Mutating an antibody Fv against Hsp15

The target is heat shock protein Hsp15 from Geminicoccaceae: MNASELRLDKWLWHARFARSRDKAAALIQERKVRINGQLATKLHHRLRLGDVVVLNDPSAIRVMRVRGLGLRRGSATDAVELYETLAVETA

The starting Fv, numbered sequentially along each chain: VH: QVQLVQSGSELKKPGASVRISCKASGYSITYFNMNWVRQAPGQGLEWMGWIEALFNKTTYAQAFTGRFVFSLDTSVNTAYLQINSLEAGDTAVYYCARSSLFHPGVLLYWGQGTLVTVSS VL: QSALTQPPSASGSPGQSVTISCTGTSSDSIGSKDVSWYQQHPGSAPKLIIYEVSKRRSGVPDRFSGSKSGNTASLTVSGLQAEDEADYYCSSYLDDDTVVFGGGTKLTVL

Backbone model:
Amino acid sequence: MNASELRLDKWLWHARFARSRDKAAALIQERKVRINGQLATKLHHRLRLGDVVVLNDPSAIRVMRVRGLGLRRGSATDAVELYETLAVETA
Amino acid sequence: QVQLVQSGSELKKPGASVRISCKASGYSITYFNMNWVRQAPGQGLEWMGWIEALFNKTTYAQAFTGRFVFSLDTSVNTAYLQINSLEAGDTAVYYCARSSLFHPGVLLYWGQGTLVTVSS
Amino acid sequence: QSALTQPPSASGSPGQSVTISCTGTSSDSIGSKDVSWYQQHPGSAPKLIIYEVSKRRSGVPDRFSGSKSGNTASLTVSGLQAEDEADYYCSSYLDDDTVVFGGGTKLTVL
């Protein structure tokens, strides 16, 4: 049974952009995430396949298309399958 | 190195059209917003709008709806501004500028500008 | 003119400090918004010098600093040098997804 959407904080954790759900929440609360061009302000924002996520990470800004939501936080190999990196810009 | 190189100056009569090119190098225009900014002689900067390449979506500032058209050709990594039905008041330098990837309102890289002179 | 208001000119002698203000309208507060600053020398394109209110772009001297208090952003140029003579524009990103520039300030080095 595959969900058609996933909470943004959970997706960030599944995709391994954060070590924990708390760290994923911090990214959103610190205004570090845009979805489809708009600043994400809600932890429970419903992310769908094909959405564009921009992540403002200290090492680089990344633009990613969502390619999977994941049933769980998997391995690093599983995590990279959840997105396609479209662009990277070092800060 | 990111560079934006614009086409050369234009001298046009009222009623004509002009197309200004802005060729990007050092990055792909496919994922970034390209802004256009006008500066009339002796005047300040005026944001004309942008094209969001990733979403194929164009936003024009209110004063620039109608005669101004933004477009892209990703095969040659080039953005375009077309101005139709030129008027004397369109005499200005036109800049392309690429937004910061995360902060869309921050214009990080600028072209050198293209002077368009509209004169009878 | 619901945009950003800047003084049309500012001046200082070499080595002094000059502050250029950028004030939003009461209906277009910049209190919670990021502010950018651009420098433009005659005949040249504008150049981003400050973003996110106070962050200097790489390569910009630390004598350029930005701050914000309430609805007013400030650009301070300390240790004023001849090459700082230029036009300076503030800019902000509005809630309707548009960019606005201030009217510009001509900085003269005396």
């Amino acid at each position: 049974m595959n969900a058609s959407e996933l909470r943004l904080d959970k997706w960030l954790w599944h995709a391994r952009f954060a070590r924990s759900r708390d760290k994923a929440a911090a990214l959103i609360q610190e205004r570090k995430v845009r979805i489809n061009g708009q600043l994400a302000t809600k932890l429970h924002h419903r992310l769908r396949l094909g959405d564009v996520v921009v992540l403002n990470d200290p090492s680089a800004i990344r633009v990613m298309r969502v390619r999977g939501l994941g049933l769980r936080r998997g391995s690093a190999t599983d995590a990279v399958e959840l997105y396609e990196t479209l662009a990277v810009e070092t800060a | 190195q990111v560079q934006l190189v614009q086409s050369g100056s234009e001298l046009k009569k009222p009623g004509a059209s002009v197309r200004i090119s802005c060729k990007a190098s050092g990055y792909s225009i496919t994922y970034f917003n390209m802004n256009w900014v006008r500066q009339a002689p002796g005047q300040g900067l005026e944001w004309m709008g942008w094209i969001e390449a990733l979403f194929n979506k164009t936003t024009y500032a209110q004063a620039f709806t109608g005669r101004f058209v933004f477009s892209l050709d990703t095969s040659v990594n080039t953005a375009y501004l077309q101005i139709n039905s030129l008027e004397a008041g369109d005499t200005a330098v036109y800049y392309c500028a690429r937004s910061s990837l995360f902060h869309p309102g921050v214009l990080l890289y600028w072209g050198q500008g293209t002077l368009v002179t509209v004169s009878s | 003119q619901s945009a950003l208001t800047q003084p049309p000119s500012a001046s200082g002698s070499p080595g002094q400090s000059v502050t250029i203000s950028c004030t939003g309208t009461s209906s277009d507060s910049i209190g919670s918004k990021d502010v950018s600053w651009y420098q433009q020398h005659p005949g040249s394109a504008p150049k981003l010098i400050i973003y996110e209110v106070s962050k200097r772009r790489s390569g910009v001297p630390d004598r350029f600093s930005g701050s914000k208090s309430g609805n007013t952003a400030s650009l301070t140029v300390s240790g004023l040098q001849a090459e700082d003579e230029a036009d300076y524009y503030c800019s902000s990103y509005l809630d309707d997804d548009t960019v606005v520039f201030g009217g510009g300030t001509k900085l003269t080095v005396l």

All structures and outcomes here are computed, with each effect inferred by comparing predicted complexes rather than measured.

1. Is predicted binding to the target enhanced by the heavy Phe102Glu variant? Prediction: No, greatly diminished. In CDR-H3, Phe102 rests against target Arg31, Lys32, Val33, Arg34, Val54, Asn56 and Ile61, and hydrogen-bonds to Arg34 through the backbone. With glutamate, no reliable pose emerges. Despite the basic residues nearby, a charge is probably costly to bury among the valines and isoleucine. The starting design remains the best so far.

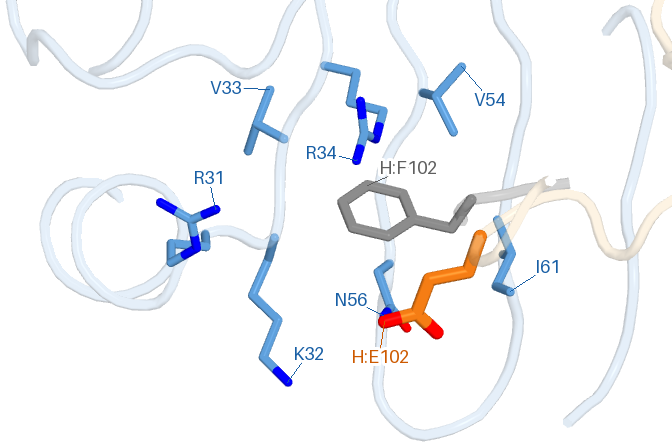
Heavy Phe102Glu, with the old side chain in gray, the new one in orange and target residues, including Arg34, Val54 and Ile61, in blue. Here and below, any dashes link polar atoms that lie close in one sampled model; the text counts only contacts that most of the models share.

2. Does heavy Phe102Asn weaken or strengthen the binder's predicted grip? Prediction: Weakens it severely. Asparagine carries no charge, yet the binder again has no dependable placement. A short, polar side chain seems a poor substitute for the broad nonpolar surface that Phe102 offers target Val33, Val54 and Ile61.

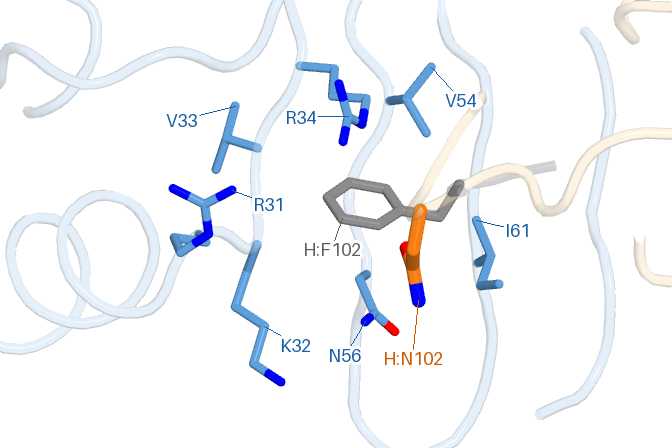
Heavy Phe102Asn beside target Val33, Arg34, Val54 and Ile61.

3. If we swap in heavy Phe102Tyr, is the binder expected to hold on any differently? Prediction: Yes, it loses much of its hold. Tyrosine keeps the ring and adds only a hydroxyl, but the modelled pose becomes uncertain. The site between target Arg34, Val54 and Asn56 may lack room for a longer rigid group, or a partner for its polar tip.

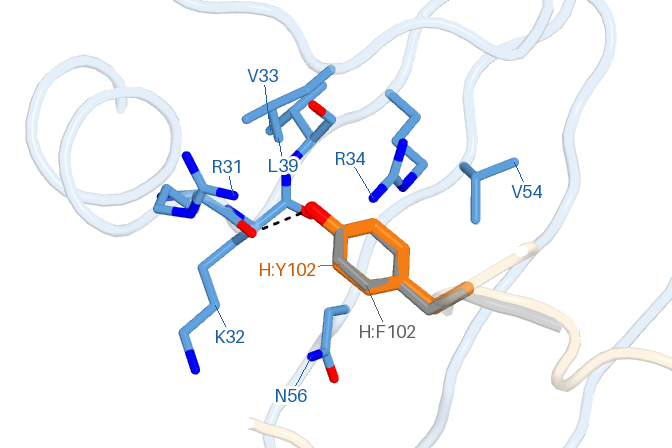
Heavy Phe102Tyr beside target Arg34, Leu39, Val54 and Asn56.

4. Is predicted binding enhanced by the heavy Phe32Lys variant? Prediction: No, essentially unaltered. Phe32, in CDR-H1, leans on target Ala87, while lysine finds no lasting partner. Heavy Leu101 meanwhile picks up target Val88. The ring's contact appears to be either minor or offset by that gain, and the mutation is not kept.

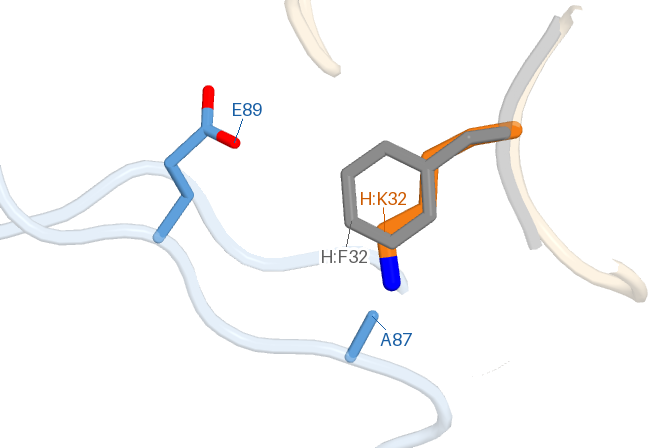
Heavy Phe32Lys beside target Ala87 and Glu89.

5. Could you tell me whether heavy Leu101Trp loosens or tightens the modelled grip? Prediction: Loosens it. This CDR-H3 leucine nestles against target Ile61, Val63 and Glu89, with a backbone hydrogen bond to Glu89. Tryptophan leaves the complex without a trustworthy pose. It too is hydrophobic, so its bulk and shape are the likelier problem.

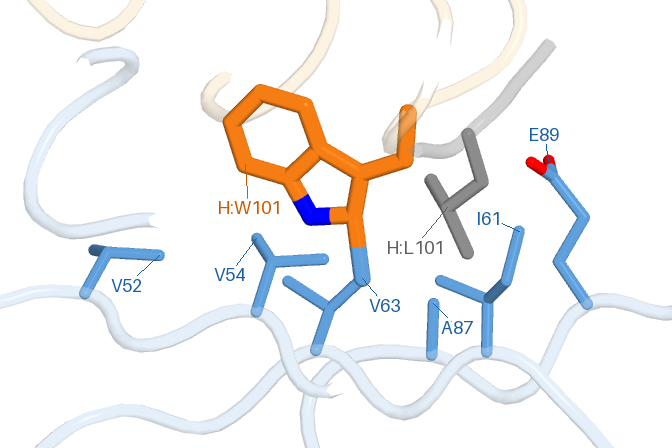
Heavy Leu101Trp beside target Ile61, Val63 and Glu89.

6. With light Asp96Glu swapped in, does the predicted hold on the target change? Prediction: Yes, it holds on better. Asp96, in CDR-L3, has no consistent contact with the target, whereas glutamate forms a salt bridge with target Arg34. The charge is the same, so the extra methylene plausibly supplies the missing reach. This variant becomes the best design so far, and the mutation is carried forward.

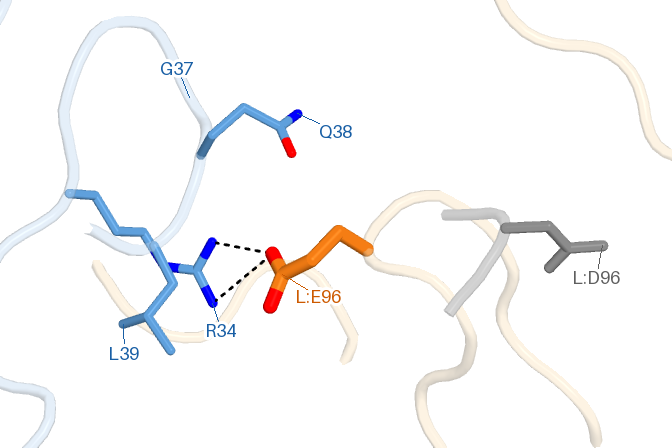
Light Asp96Glu beside target Arg34 and Gln38, with the old binder laid onto the new pose.

7. Is computed binding enhanced by the heavy Phe102Leu variant? Prediction: No, sharply diminished relative to the best design so far. Leucine is nonpolar, but the extensive contacts of Phe102 give way to an unresolved pose. Hydrophobicity alone seems insufficient here: a shorter, forked side chain may not extend properly toward target Val54 and Ile61.

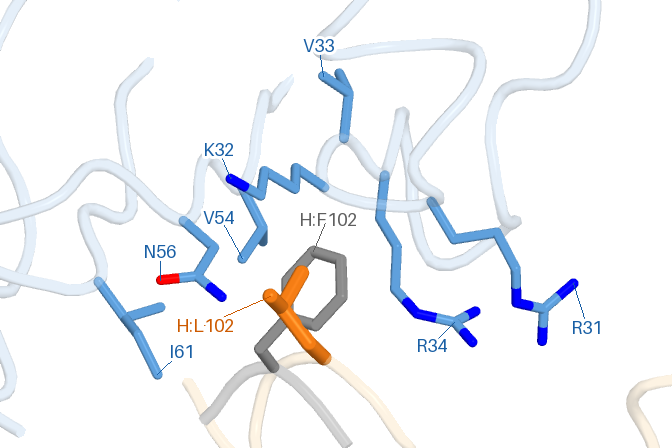
Heavy Phe102Leu beside target Arg34, Val54 and Ile61.

8. Should we expect heavy Leu54Gln to weaken or strengthen the grip? Prediction: It weakens it. Leu54, in CDR-H2, sits against target Val52. Glutamine only grazes Val52 and Val63, and the neighboring heavy Phe55 loses its own contact with Val52. A polar amide probably suits this hydrophobic strand surface poorly, unsettling both loop residues.

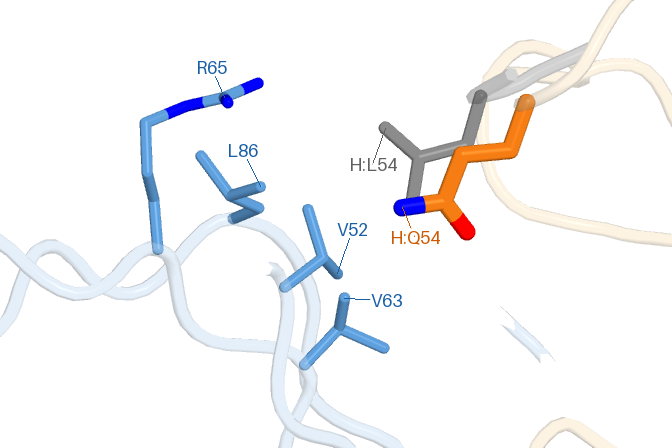
Heavy Leu54Gln beside target Val52, Val63, Arg65 and Leu86.

9. If we swap in heavy Leu54Pro, does the modelled binder hold on any differently? Prediction: Yes, its hold is far weaker. Where leucine meets target Val52, proline makes no persistent contact. Its side chain folds back onto the backbone, which shortens its reach and may also distort CDR-H2. Together with the glutamine result, this suggests a need for a projecting nonpolar group.

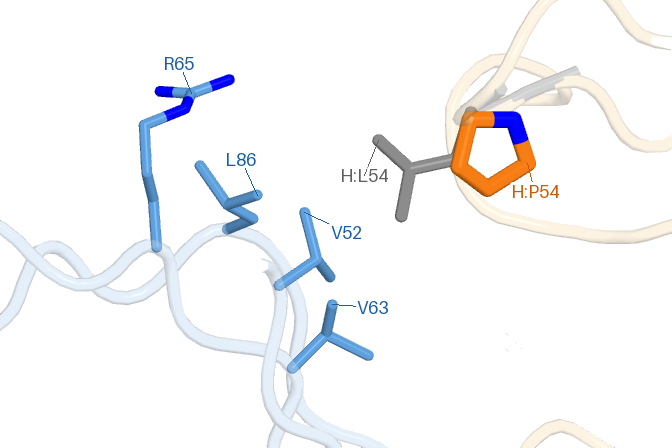
Heavy Leu54Pro beside target Val52, Val63, Arg65 and Leu86.

10. Is predicted binding enhanced by the heavy Tyr31His variant? Prediction: No, about the same. Tyr31, in CDR-H1, lies against target Leu86 and Ala87. Histidine gives up Ala87 but still touches Leu86 and hydrogen-bonds to its backbone. Elsewhere, light Glu96 gains contact with target Gln38, while heavy Leu101 loses its backbone bond to target Glu89. These changes may roughly cancel, and Tyr31 stays.

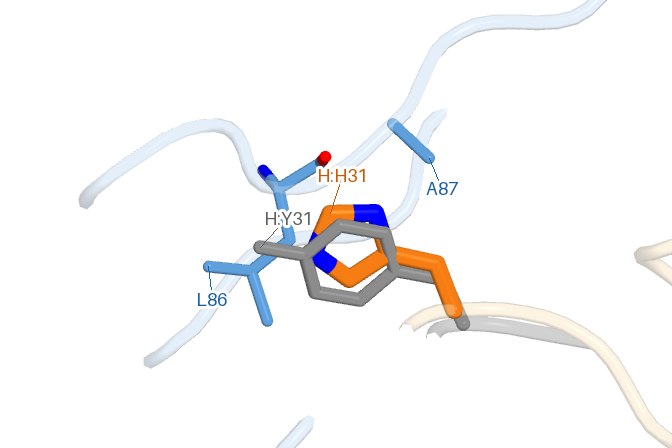
Heavy Tyr31His beside target Leu86 and Ala87.

11. Does heavy Phe102Ile weaken or strengthen the computed grip? Prediction: Weakens it greatly. Phenylalanine's fit along target Arg31 to Arg34 and against Val54 and Ile61 is replaced by no convincing pose. Isoleucine branches right beside the backbone, which probably puts bulk near the mouth of the site and too little farther in.

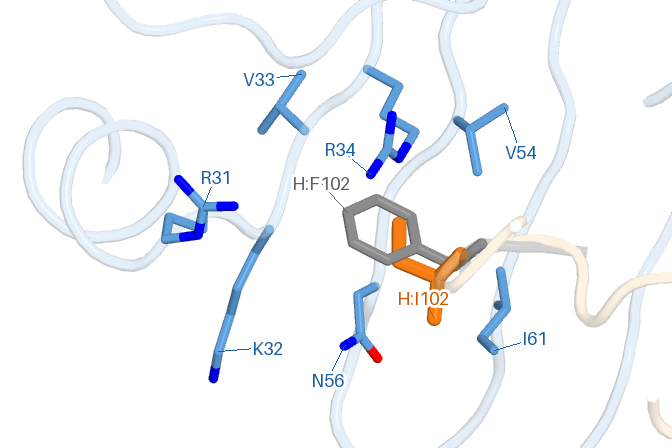
Heavy Phe102Ile beside target Arg31 to Arg34, Val54 and Ile61.

12. With heavy Phe55Ala in place, is the expected hold any different? Prediction: Yes, it loses hold. This CDR-H2 ring covers target Asn36, Gly37 and Val52, and alanine keeps none of these contacts. Glycine leaves the target's backbone exposed for a flat ring to lie on, and a methyl group is presumably too small to cover it.

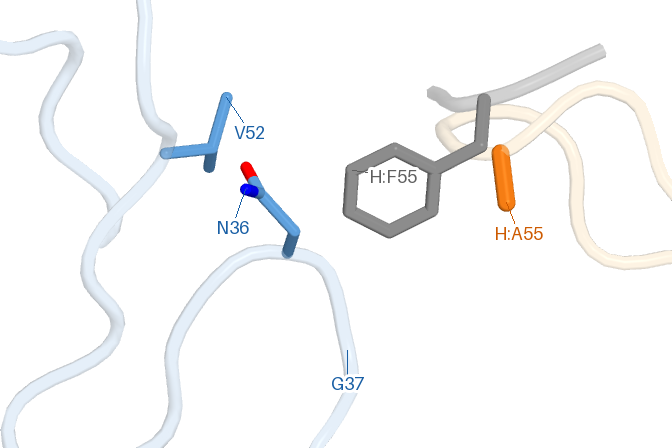
Heavy Phe55Ala beside target Asn36, Gly37 and Val52.

13. Is modelled binding enhanced by the heavy His103Phe variant? Prediction: Yes, enhanced. Both side chains at this CDR-H3 position merely brush target Asn56, so direct contacts do not explain the result. Heavy Leu101 gains a contact with target Ala87, hinting that the less polar ring may help seat the loop. The mutation joins light Asp96Glu in the best design so far.

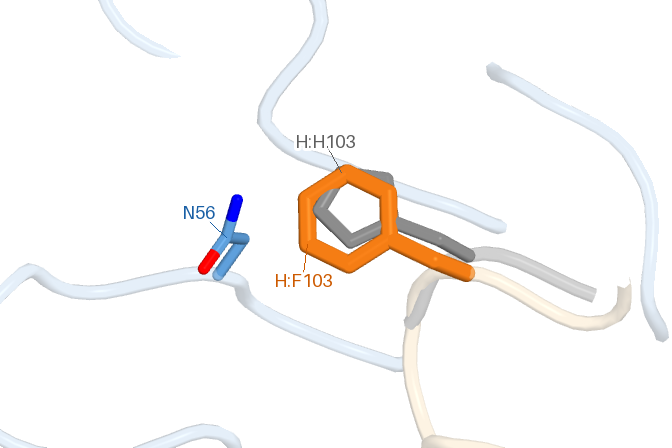
Heavy His103Phe beside target Asn56.

14. Could you tell me whether heavy Pro104Thr weakens or strengthens the predicted grip? Prediction: Weakens it. Pro104, in CDR-H3, presses against target Arg34, which threonine scarcely reaches. Proline offers a compact nonpolar surface and restricts the backbone, so the mutation may cost both contact and loop shape.

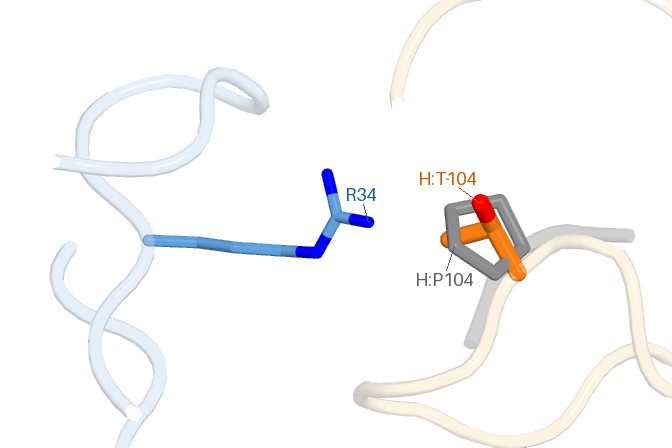
Heavy Pro104Thr beside target Arg34.

15. If we swap in heavy Pro104Ser, does the computed hold change? Prediction: Yes, it slackens. Serine also reduces proline's contact with target Arg34 to a glancing one. Light Asp95 gains salt bridges with target Arg31 and Arg34, yet the variant still falls behind. Added charge pairs apparently do not make up for what the proline provides.

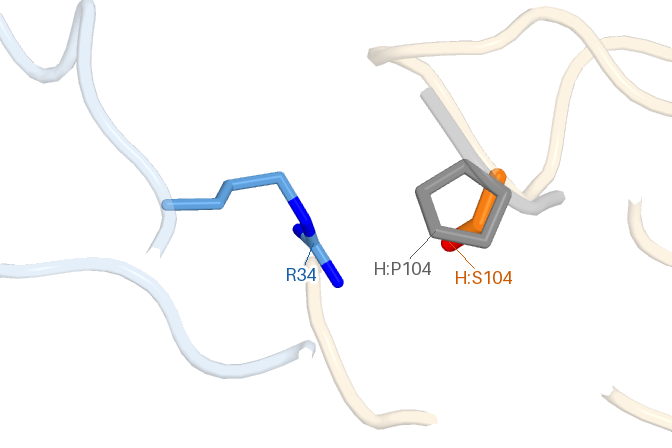
Heavy Pro104Ser beside target Arg34.

16. Is predicted binding enhanced by the heavy Phe102Ile variant now that heavy Phe103 is present? Prediction: No, greatly diminished again. This time the contacts can be read. Isoleucine retains target Lys32, Arg34 and Asn56 and the backbone bond to Arg34, but loses Arg31 and the hydrophobic Val33, Val54 and Ile61. Heavy Leu101 loses target Ala87 and its backbone bond to Glu89, while light Asp34 gains a salt bridge with target Arg31. The pattern suggests a side chain that fails to reach the nonpolar part of the site.

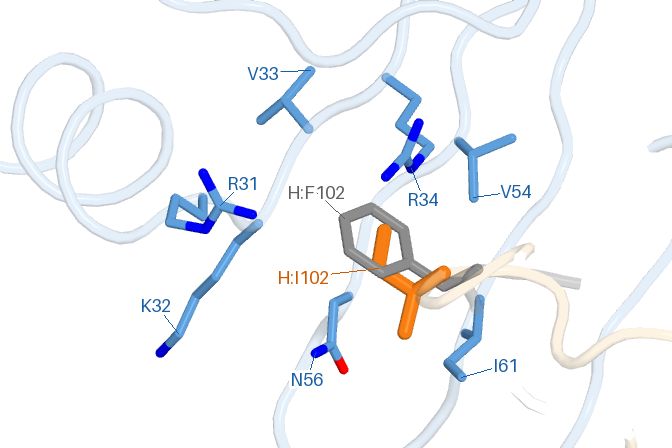
Heavy Phe102Ile beside target Lys32, Val33, Arg34, Val54, Asn56 and Ile61.

17. Does heavy Phe102Met weaken or strengthen the predicted grip? Prediction: Strengthens it. Methionine keeps the backbone bond to target Arg34 and all of phenylalanine's contacts except Arg31, which now forms a salt bridge with light Asp34 of CDR-L1. Heavy Leu101 loses target Ala87. Isoleucine brings those two changes as well, so the salt bridge alone cannot account for the gain. More likely, methionine's long, flexible, unbranched chain matters because it still reaches Val33, Val54 and Ile61. The mutation is kept.

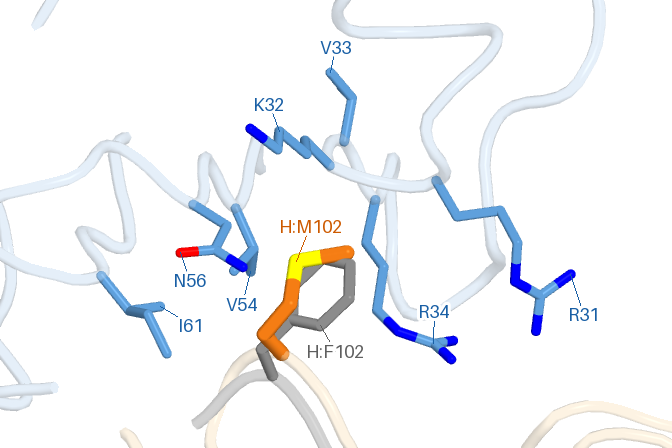
Heavy Phe102Met beside target Arg31, Val33, Arg34, Val54 and Ile61.

The best design overall combines light Asp96Glu, heavy His103Phe and heavy Phe102Met. It has a confidently modelled interface and is predicted to bind far better than the starting design.

Its sequence: VH: QVQLVQSGSELKKPGASVRISCKASGYSITYFNMNWVRQAPGQGLEWMGWIEALFNKTTYAQAFTGRFVFSLDTSVNTAYLQINSLEAGDTAVYYCARSSLMFPGVLLYWGQGTLVTVSS VL: QSALTQPPSASGSPGQSVTISCTGTSSDSIGSKDVSWYQQHPGSAPKLIIYEVSKRRSGVPDRFSGSKSGNTASLTVSGLQAEDEADYYCSSYLDEDTVVFGGGTKLTVL

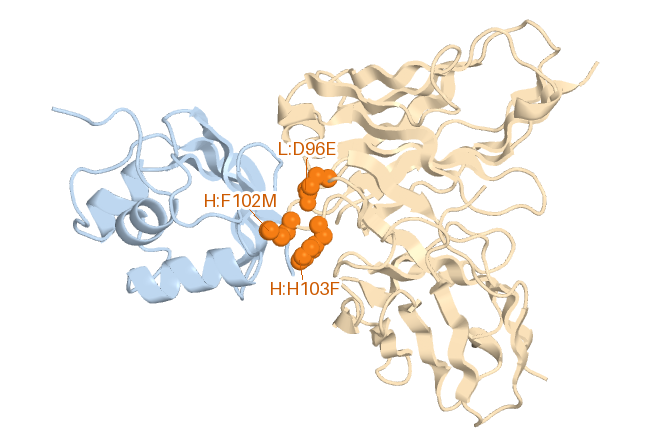
The whole final complex, with the target in pale blue, the binder in pale orange and the side chains that differ from the start as orange spheres.

What does this target want from a binder? The predictions favor a closely fitted, nonpolar CDR-H3. Heavy position 102 needs to reach target Val33, Val54 and Ile61 while keeping the backbone bond to Arg34. Methionine does best, followed by phenylalanine. On either side, the models favor heavy Leu101 against target Ile61, Val63 and Glu89, phenylalanine over histidine at heavy 103, and heavy Pro104 against target Arg34. In CDR-H2, they prefer heavy Leu54 and Phe55 covering the patch around target Val52.

Around this core, the predictions favor acidic side chains long enough to meet the target's arginines: light Glu96 pairs with Arg34, and light Asp34 with Arg31. Target Glu89 is held by a salt bridge from heavy Arg98, a hydrogen bond from heavy Ser100 and contact with heavy Leu108, although no variant tests these. Heavy positions 31 and 32 each tolerate the one replacement tried.

The predictions argue against charged, polar or branched aliphatic side chains at heavy 102, and even tyrosine there. They also disfavor tryptophan at heavy 101, glutamine or proline at heavy 54, alanine at heavy 55, and serine or threonine at heavy 104.